Variants of a minibinder against a transglutaminase-like protein

The target was a transglutaminase-like superfamily protein from Rhodobacterales.

Target sequence, possibly a single domain: MADACLSAQVERIARAVRAFLEPRWVEWHQREGDPAPRTISQGTCGRSSLFLRDVLRAEGLMAEFVAGTPGQPGAADQGFRCGGEWCGHAWVECGDWIVDVTADQFGDDPVIVTFIGDRRYRPGVDGSEPQYLERRARVARDLMANGRPK

Starting minibinder: MTEEEREEYERKHPSPAWRAYLKAKRELKKKIAALRMAFRKEILELAKKEGGIDAEKEIEEFDDKLDAIKNPILKELIKARDAA

Computed backbone of the complex, before any changes:
Amino acid sequence: MADACLSAQVERIARAVRAFLEPRWVEWHQREGDPAPRTISQGTCGRSSLFLRDVLRAEGLMAEFVAGTPGQPGAADQGFRCGGEWCGHAWVECGDWIVDVTADQFGDDPVIVTFIGDRRYRPGVDGSEPQYLERRARVARDLMANGRPK
Amino acid sequence: MTEEEREEYERKHPSPAWRAYLKAKRELKKKIAALRMAFRKEILELAKKEGGIDAEKEIEEFDDKLDAIKNPILKELIKARDAA
């Protein structure tokens, strides 16, 4: 069973992280991303999830970056389930909780904190590859540098 | 039982294969997190006492080593999850 006290702490941090990221997503889209995104979170799940993981780790929590990409070898169904199909997605697992601050790009809630068994989320092996994580970490640092006031 | 009620039940009560996967993953994550946190504490303390130590670099390198240990195990857990 999931720890409700941890869930409340994680949700508070996730909402603060999302609020921090939003103006930075807007700036990134103007510079490099889609000039007219449907949501400001569009295309940011990997870098945002790596940043969220690091924030949660700095708070002393057991946070791991997770992703799934449909059609990867050995794992046809993985990622985030939206509209009856699987979409490539990245998020965070913190203890027994899934934490996602970018699912509104698929029409879901802007912040999701839910039980780790939630069937909308199916982790894949690609989220565990070191080279994948390093590439995403560099992008996350770039997002922070370009959006952070001094 | 409506289809919506069945789906909510299944979401909250994963299959035996998924429960086994989640349990094994939880134990692995606890062990890895304990190592990460212990190393971070020690290297930050050492960096305060010793010049020439780049604590951020050491932490990143150690995290990479932990991922190298963790990732093959996670791959096997996912294979077992999906084989059911």

All structures and outcomes here are computed predictions rather than measurements, and real binding may differ.

Applied to the starting binder, the initial incumbent, R11N/R81F was predicted to strongly disfavor binding. Arg11 in helix 1 had rested against target Asp118, while Arg81 in helix 3 had hydrogen-bonded to the backbone of target Pro123. The mutant had no reliable bound structure. A phenylalanine side chain cannot donate that hydrogen bond, which offered one possible explanation.

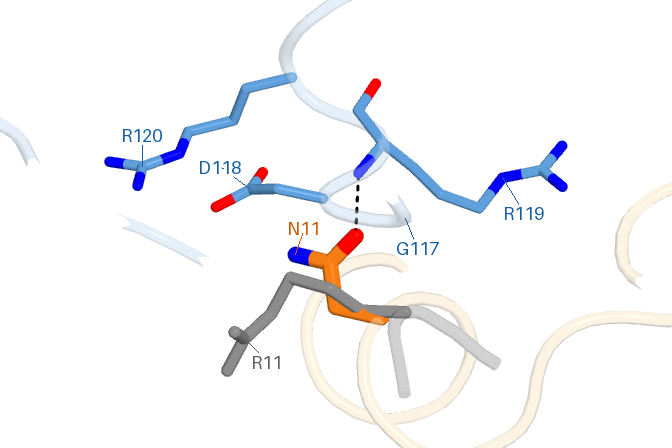
R11N near target Asp118 and Arg119, with the old side chain in gray, the new one in orange and target residues in blue. Only one of the repeated predictions is pictured each time, with dashes for its possible hydrogen bonds; some don't hold up in repeat predictions, and the text doesn't count them.

The binder bearing K12M/D82T was expected to engage the target less tightly than the incumbent. Position 12 made no consistent contact as either lysine or methionine. Asp82 in helix 3 had formed a salt bridge with target Arg122, whereas the neutral threonine only grazed target Gly74 and Ala75. The lost charge pair was the likelier cause.

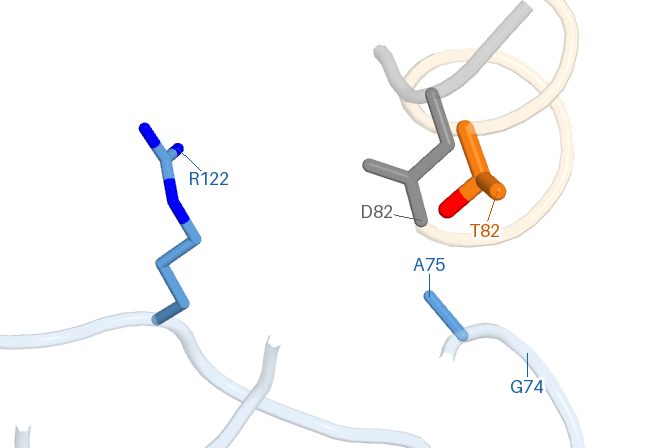
D82T with target Gly74, Ala75 and Arg122.

With L22H/R81A, the incumbent remained by far the better predicted binder. Leu22 in helix 2 had made a hydrophobic contact with target Ile116, for which the more polar histidine seemed a poor partner. Alanine also removed the side chain that bonded to the backbone of target Pro123. The mutant could not be placed with confidence, and either change could have been responsible.

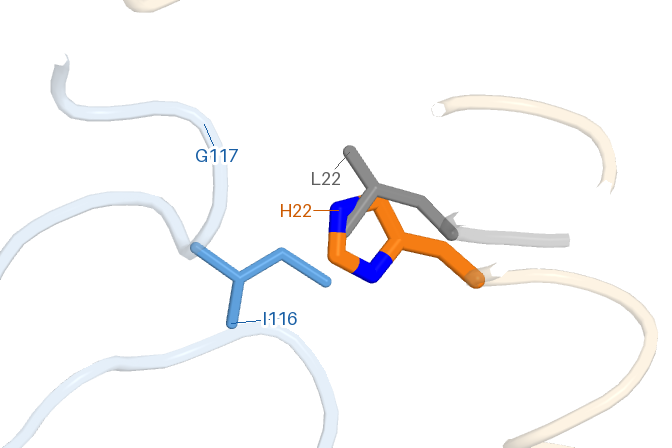
L22H with target Ile116 and Gly117.

Applied to the incumbent, Y21G/D82R heavily disfavored modelled binding. Tyr21 in helix 2 had only brushed target Pro123, but glycine tends to destabilize a helix. Arginine at 82 put a positive charge where aspartate had paired with target Arg122. Both were plausible problems, though there was no dependable complex in which to check them.

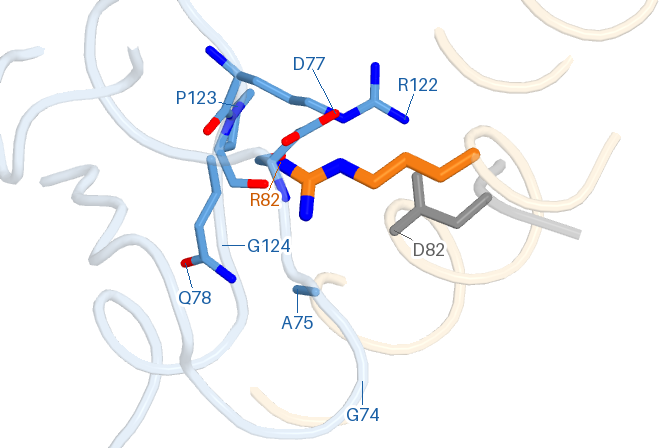
D82R laid onto the earlier design's pose, near target Gly74, Gln78 and Arg122.

The mutant carrying I78V/R81Q was predicted to bind far less tightly than the incumbent. Ile78 in helix 3 had lain against target Gly124 and Val125, on the same loop that binder Arg81 held. Both replacements were shorter and may have fallen short of that loop, even though glutamine can donate hydrogen bonds. The mutant's position on the target was uncertain.

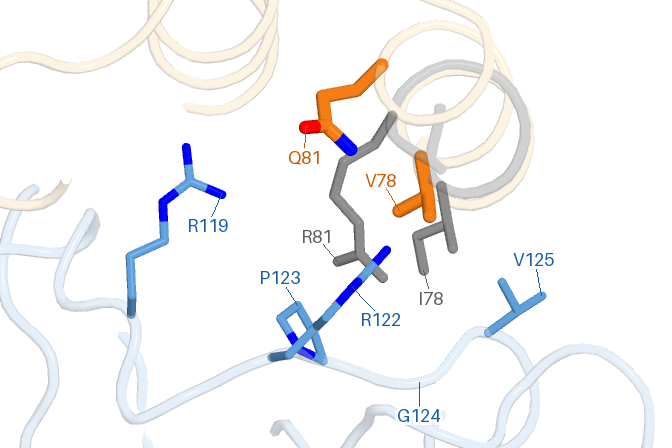
I78V/R81Q with target Arg122, Pro123, Gly124 and Val125.

Making P14V/Y21I left the incumbent much the better binder in the prediction. Pro14, in a binder loop, had no stable contact, and Tyr21 had only a marginal one with target Pro123. The contacts did not explain why the mutant found no clear binding position, although these residues may have supported the binder's own shape.

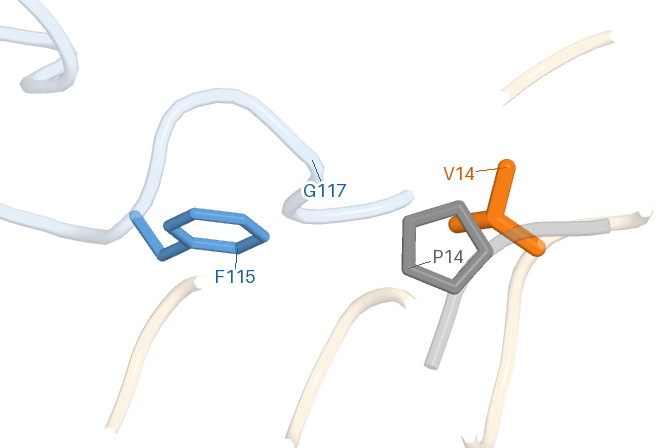
P14V laid onto the earlier design's pose, near target Phe115 and Gly117.

R11E/A33D was computed to be roughly binding-neutral, so the incumbent stayed. Position 11 moved its contact from target Asp118 to Arg119. Asp33 in helix 2 kept alanine's packing against target Met62 but brought a negative charge near target Glu64. Binder Arg36 and Met37 gained contact with target Met62, while binder Asn71 lost its hydrogen bond to the backbone of target Ser128. The gains and losses may have cancelled.

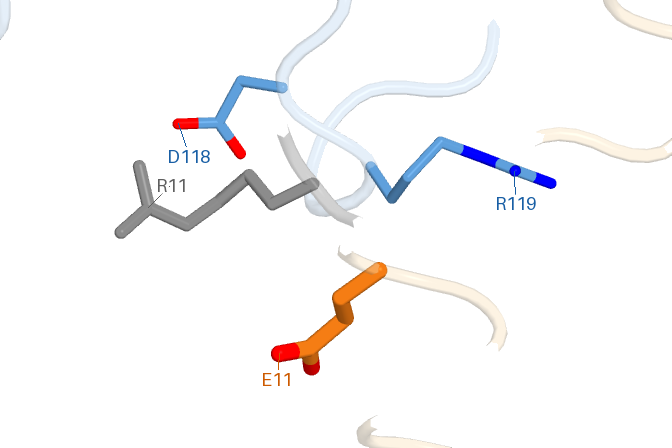
R11E with target Asp118 and Arg119.

The binder bearing L22P/R81M was expected to hold the target much more weakly than the incumbent. Proline replaced the leucine that had met target Ile116 and risked kinking helix 2. Methionine has much of arginine's length but cannot reproduce its hydrogen bond to target Pro123. No trustworthy complex emerged.

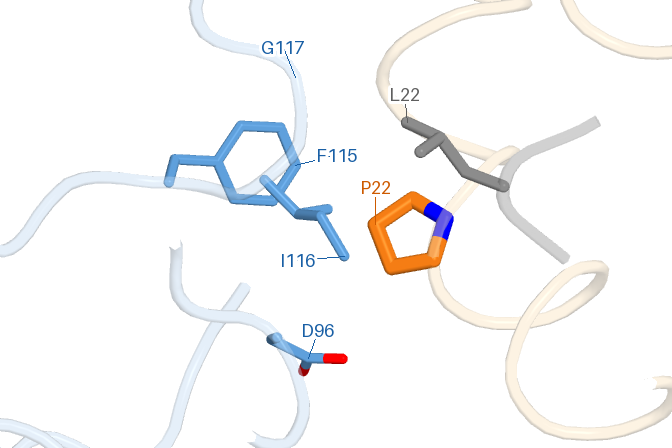
L22P with target Asp96, Phe115 and Ile116.

Set against P14Y/K70Q, the incumbent was the better predicted binder by a wide margin. Lys70 in helix 3 had formed a salt bridge with Glu64 on a target strand, and glutamine lacked the charge for it. The mutant's placement was unresolved, as it had been with P14V/Y21I, so losing the loop proline may also have mattered.

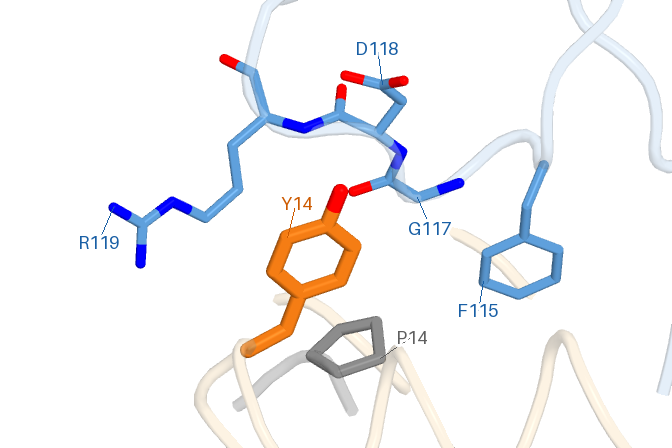
P14Y laid onto the earlier design's pose, near target Phe115, Asp118 and Arg119.

Introduced into the incumbent, W18V/D67F sharply disfavored predicted binding. Trp18 in helix 2 had covered target Arg122 and Pro123, a surface that a small valine probably could not span. Asp67 in helix 3 had sat near the similarly charged target Glu64, but any relief from removing that repulsion did not rescue the pair. The new contacts could not be reliably assigned.

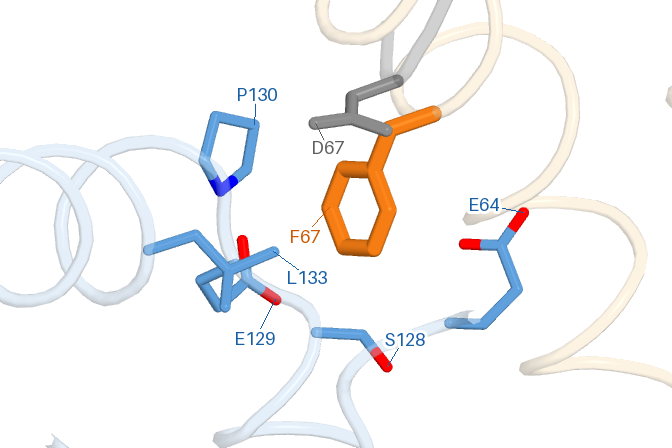
D67F with target Glu64, Ser128 and Pro130.

The R26N/I78L mutant was modelled as engaging the target less tightly than the incumbent. Arg26 in helix 2 had made a salt bridge with target Asp96, which the short, neutral asparagine scarcely reached. Leu78 kept isoleucine's contacts with target Gly124 and Val125 and added Pro123. That pointed to the missing salt bridge, although the leucine was not tested alone.

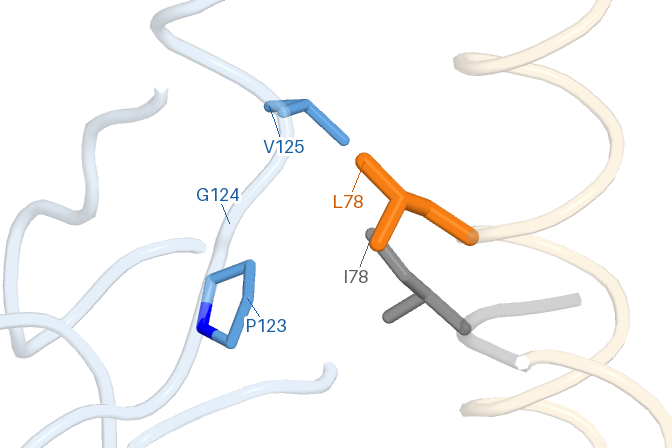
I78L with target Pro123, Gly124 and Val125.

With E60Q/A84L, the incumbent was outperformed in predicted binding, and this mutant took its place. Glu60 in helix 3 had lightly touched target Arg141, whereas Gln60 made no lasting contact. Neither alanine nor leucine engaged the target steadily at the binder's C terminus, and binder Asn71 lost its hydrogen bond to target Ser128. The contacts did not account for the gain.

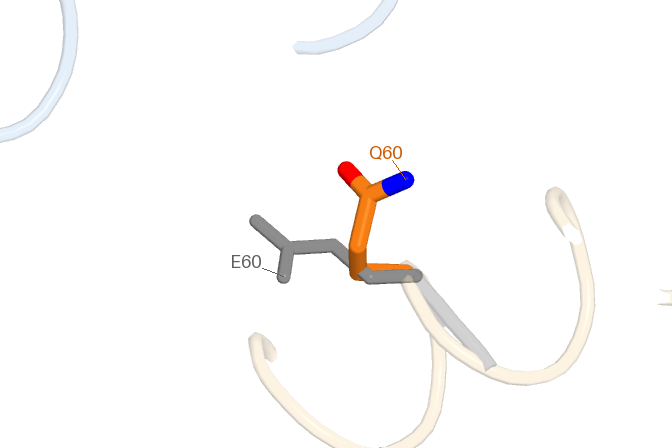
E60Q with the old binder laid onto the new pose and no target residue close enough to draw.

Applied to this new incumbent, E10D/R11Q was predicted to be about binding-neutral and was not kept. Glu10 and Arg11 had only skimmed target Arg119 in that design, and their replacements had no regular partner. Elsewhere, binder Met1 and Tyr9 settled against target Phe115 and Gly117, respectively, and binder Arg6 paired with target Asp96, while binder Arg36 lost its packing on target Arg57. Helix 1 seemed able to trade contacts at little cost.

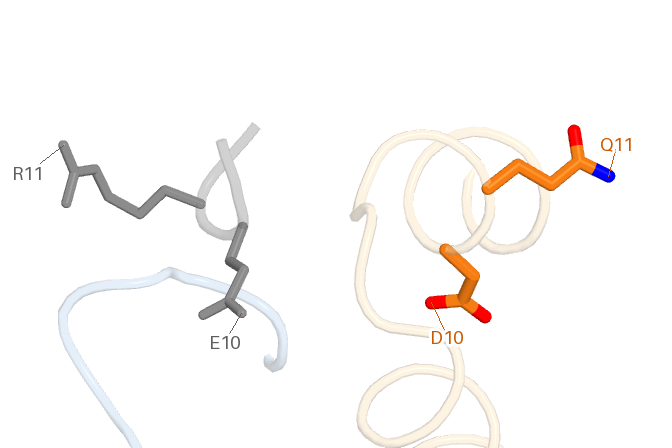
E10D/R11Q with the old binder laid onto the new pose and no target residue within drawing range.

The binder bearing E7Y/R81V was expected to engage the target far less tightly than the incumbent. Glu7 in helix 1 had no steady partner, whereas Arg81 had lain along target Arg122 and bonded to the backbone of Pro123. Like the earlier mutants lacking Arg81, this one gave no convincing complex. The recurrence suggested that the arginine's contacts outweighed the nearby positive charge.

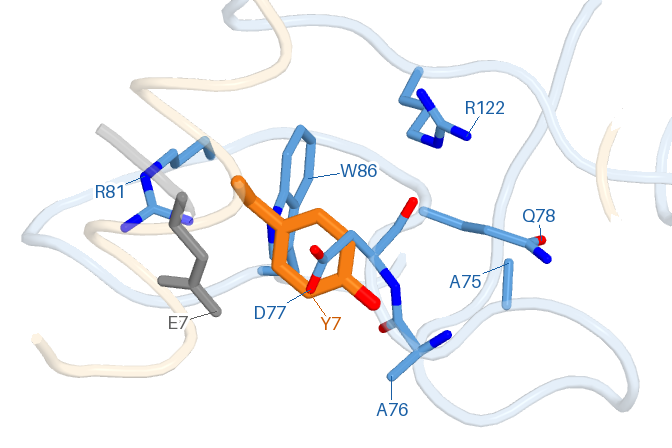
E7Y laid onto the earlier design's pose, near target Gln78, Trp86 and Arg122.

Making W18E/K70L left the incumbent the better predicted binder. Glu18 gained a salt bridge with target Arg122 but gave up tryptophan's packing across Arg119, Arg122 and Pro123. Leu70 hardly met target Glu64, with which lysine had paired. Binder Lys29 also lost its hydrogen bond to the backbone of target Gly95, and binder Lys75 its packing on target Ser128. The new charge pair apparently could not cover these losses.

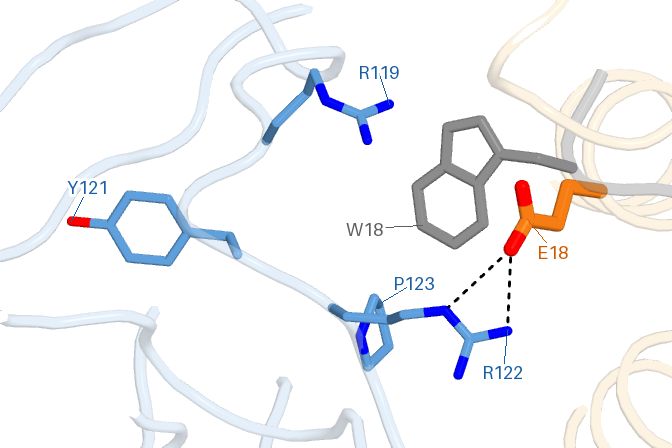
W18E with target Arg119, Arg122 and Pro123.

Added to the incumbent, R11W/D82S greatly disfavored computed binding. Trp11 leaned on target Arg119, which arginine had only grazed. Ser82 packed against target Gly74 and hydrogen-bonded to its backbone, but aspartate's salt bridge to target Arg122 was gone, and binder Arg81 no longer held its charge near that residue. As with D82T, the missing bridge was a likely cost, though the contacts did not explain the larger drop here.

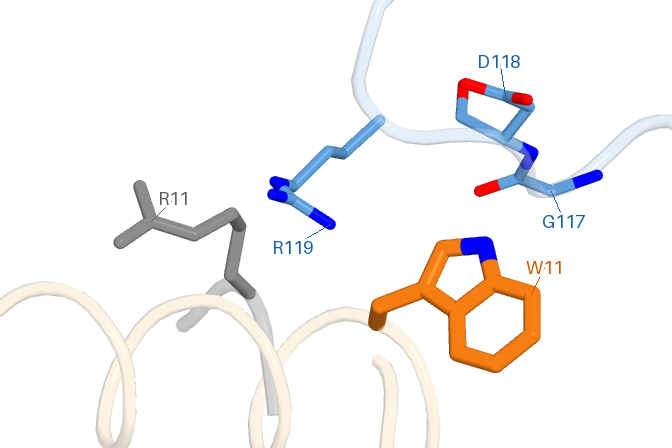
R11W near target Gly117, Asp118 and Arg119, with the old binder laid onto the new pose.

The binder bearing W18Y/A33H was predicted to engage the target more tightly than the incumbent, and replaced it. Tyr18 only brushed target Tyr121, Arg122 and Pro123, a lighter contact than tryptophan's. His33 reached target Leu61 as well as Met62, alanine's partner. Binder Lys30 and Met37 gained packing on target Met62 and Gly60, respectively, while binder Lys29 lost its hydrogen bond to target Gly95. Fuller coverage of the target's Met62 loop may have driven the gain, but neither change was tested alone.

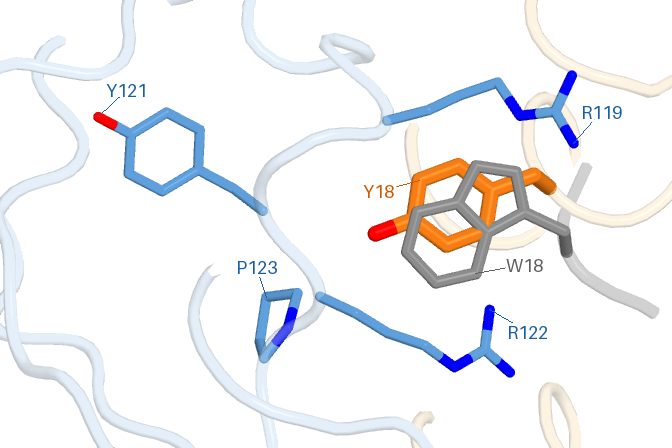
W18Y with target Tyr121, Arg122 and Pro123.

The best design overall carried W18Y/A33H/E60Q/A84L and ranked far above the start in predicted binding.

Final sequence: MTEEEREEYERKHPSPAYRAYLKAKRELKKKIHALRMAFRKEILELAKKEGGIDAEKEIQEFDDKLDAIKNPILKELIKARDAL

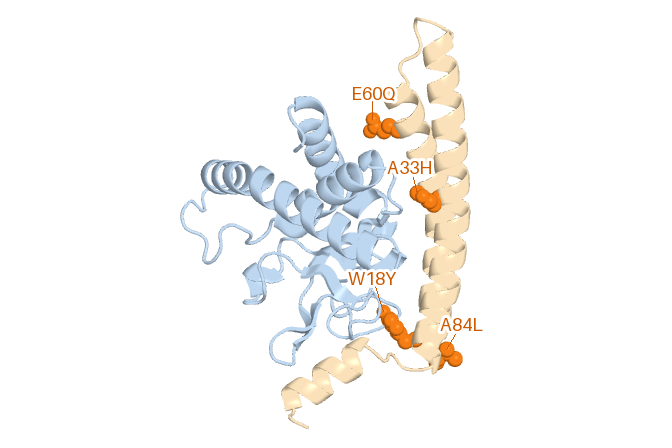
The whole final complex, with the target in pale blue, the binder in pale orange and the side chains that differ from the start as orange spheres.

Against this target, the predictions favored a binder that held the loop from target Arg122 to Val125, using arginine at 81 for the backbone hydrogen bond, aspartate at 82 for the salt bridge and an aliphatic side chain such as isoleucine at 78. They also favored positive charges facing the target's acidic residues, with binder Arg26 opposite Asp96 and binder Lys70 opposite Glu64. In the final complex, binder Lys25 and Lys29 paired with target Glu93, and binder Lys75 with target Glu129, although these lysines were never varied. Binder Asp67 paired with target Arg53 and Arg57.

For packing, the predictions favored leucine at 22 against target Ile116, an aromatic ring at 18, and histidine at 33 over target Leu61 and Met62. Binder positions 10 and 11 tolerated some polar replacements. Mutants fared poorly when they replaced Arg81, removed the charge at 26, 70 or 82, put glycine or proline into helix 2, or replaced Pro14 or Tyr21 despite their scant contact with the target. Because every mutant carried a pair of changes, these preferences for single positions remain inferences.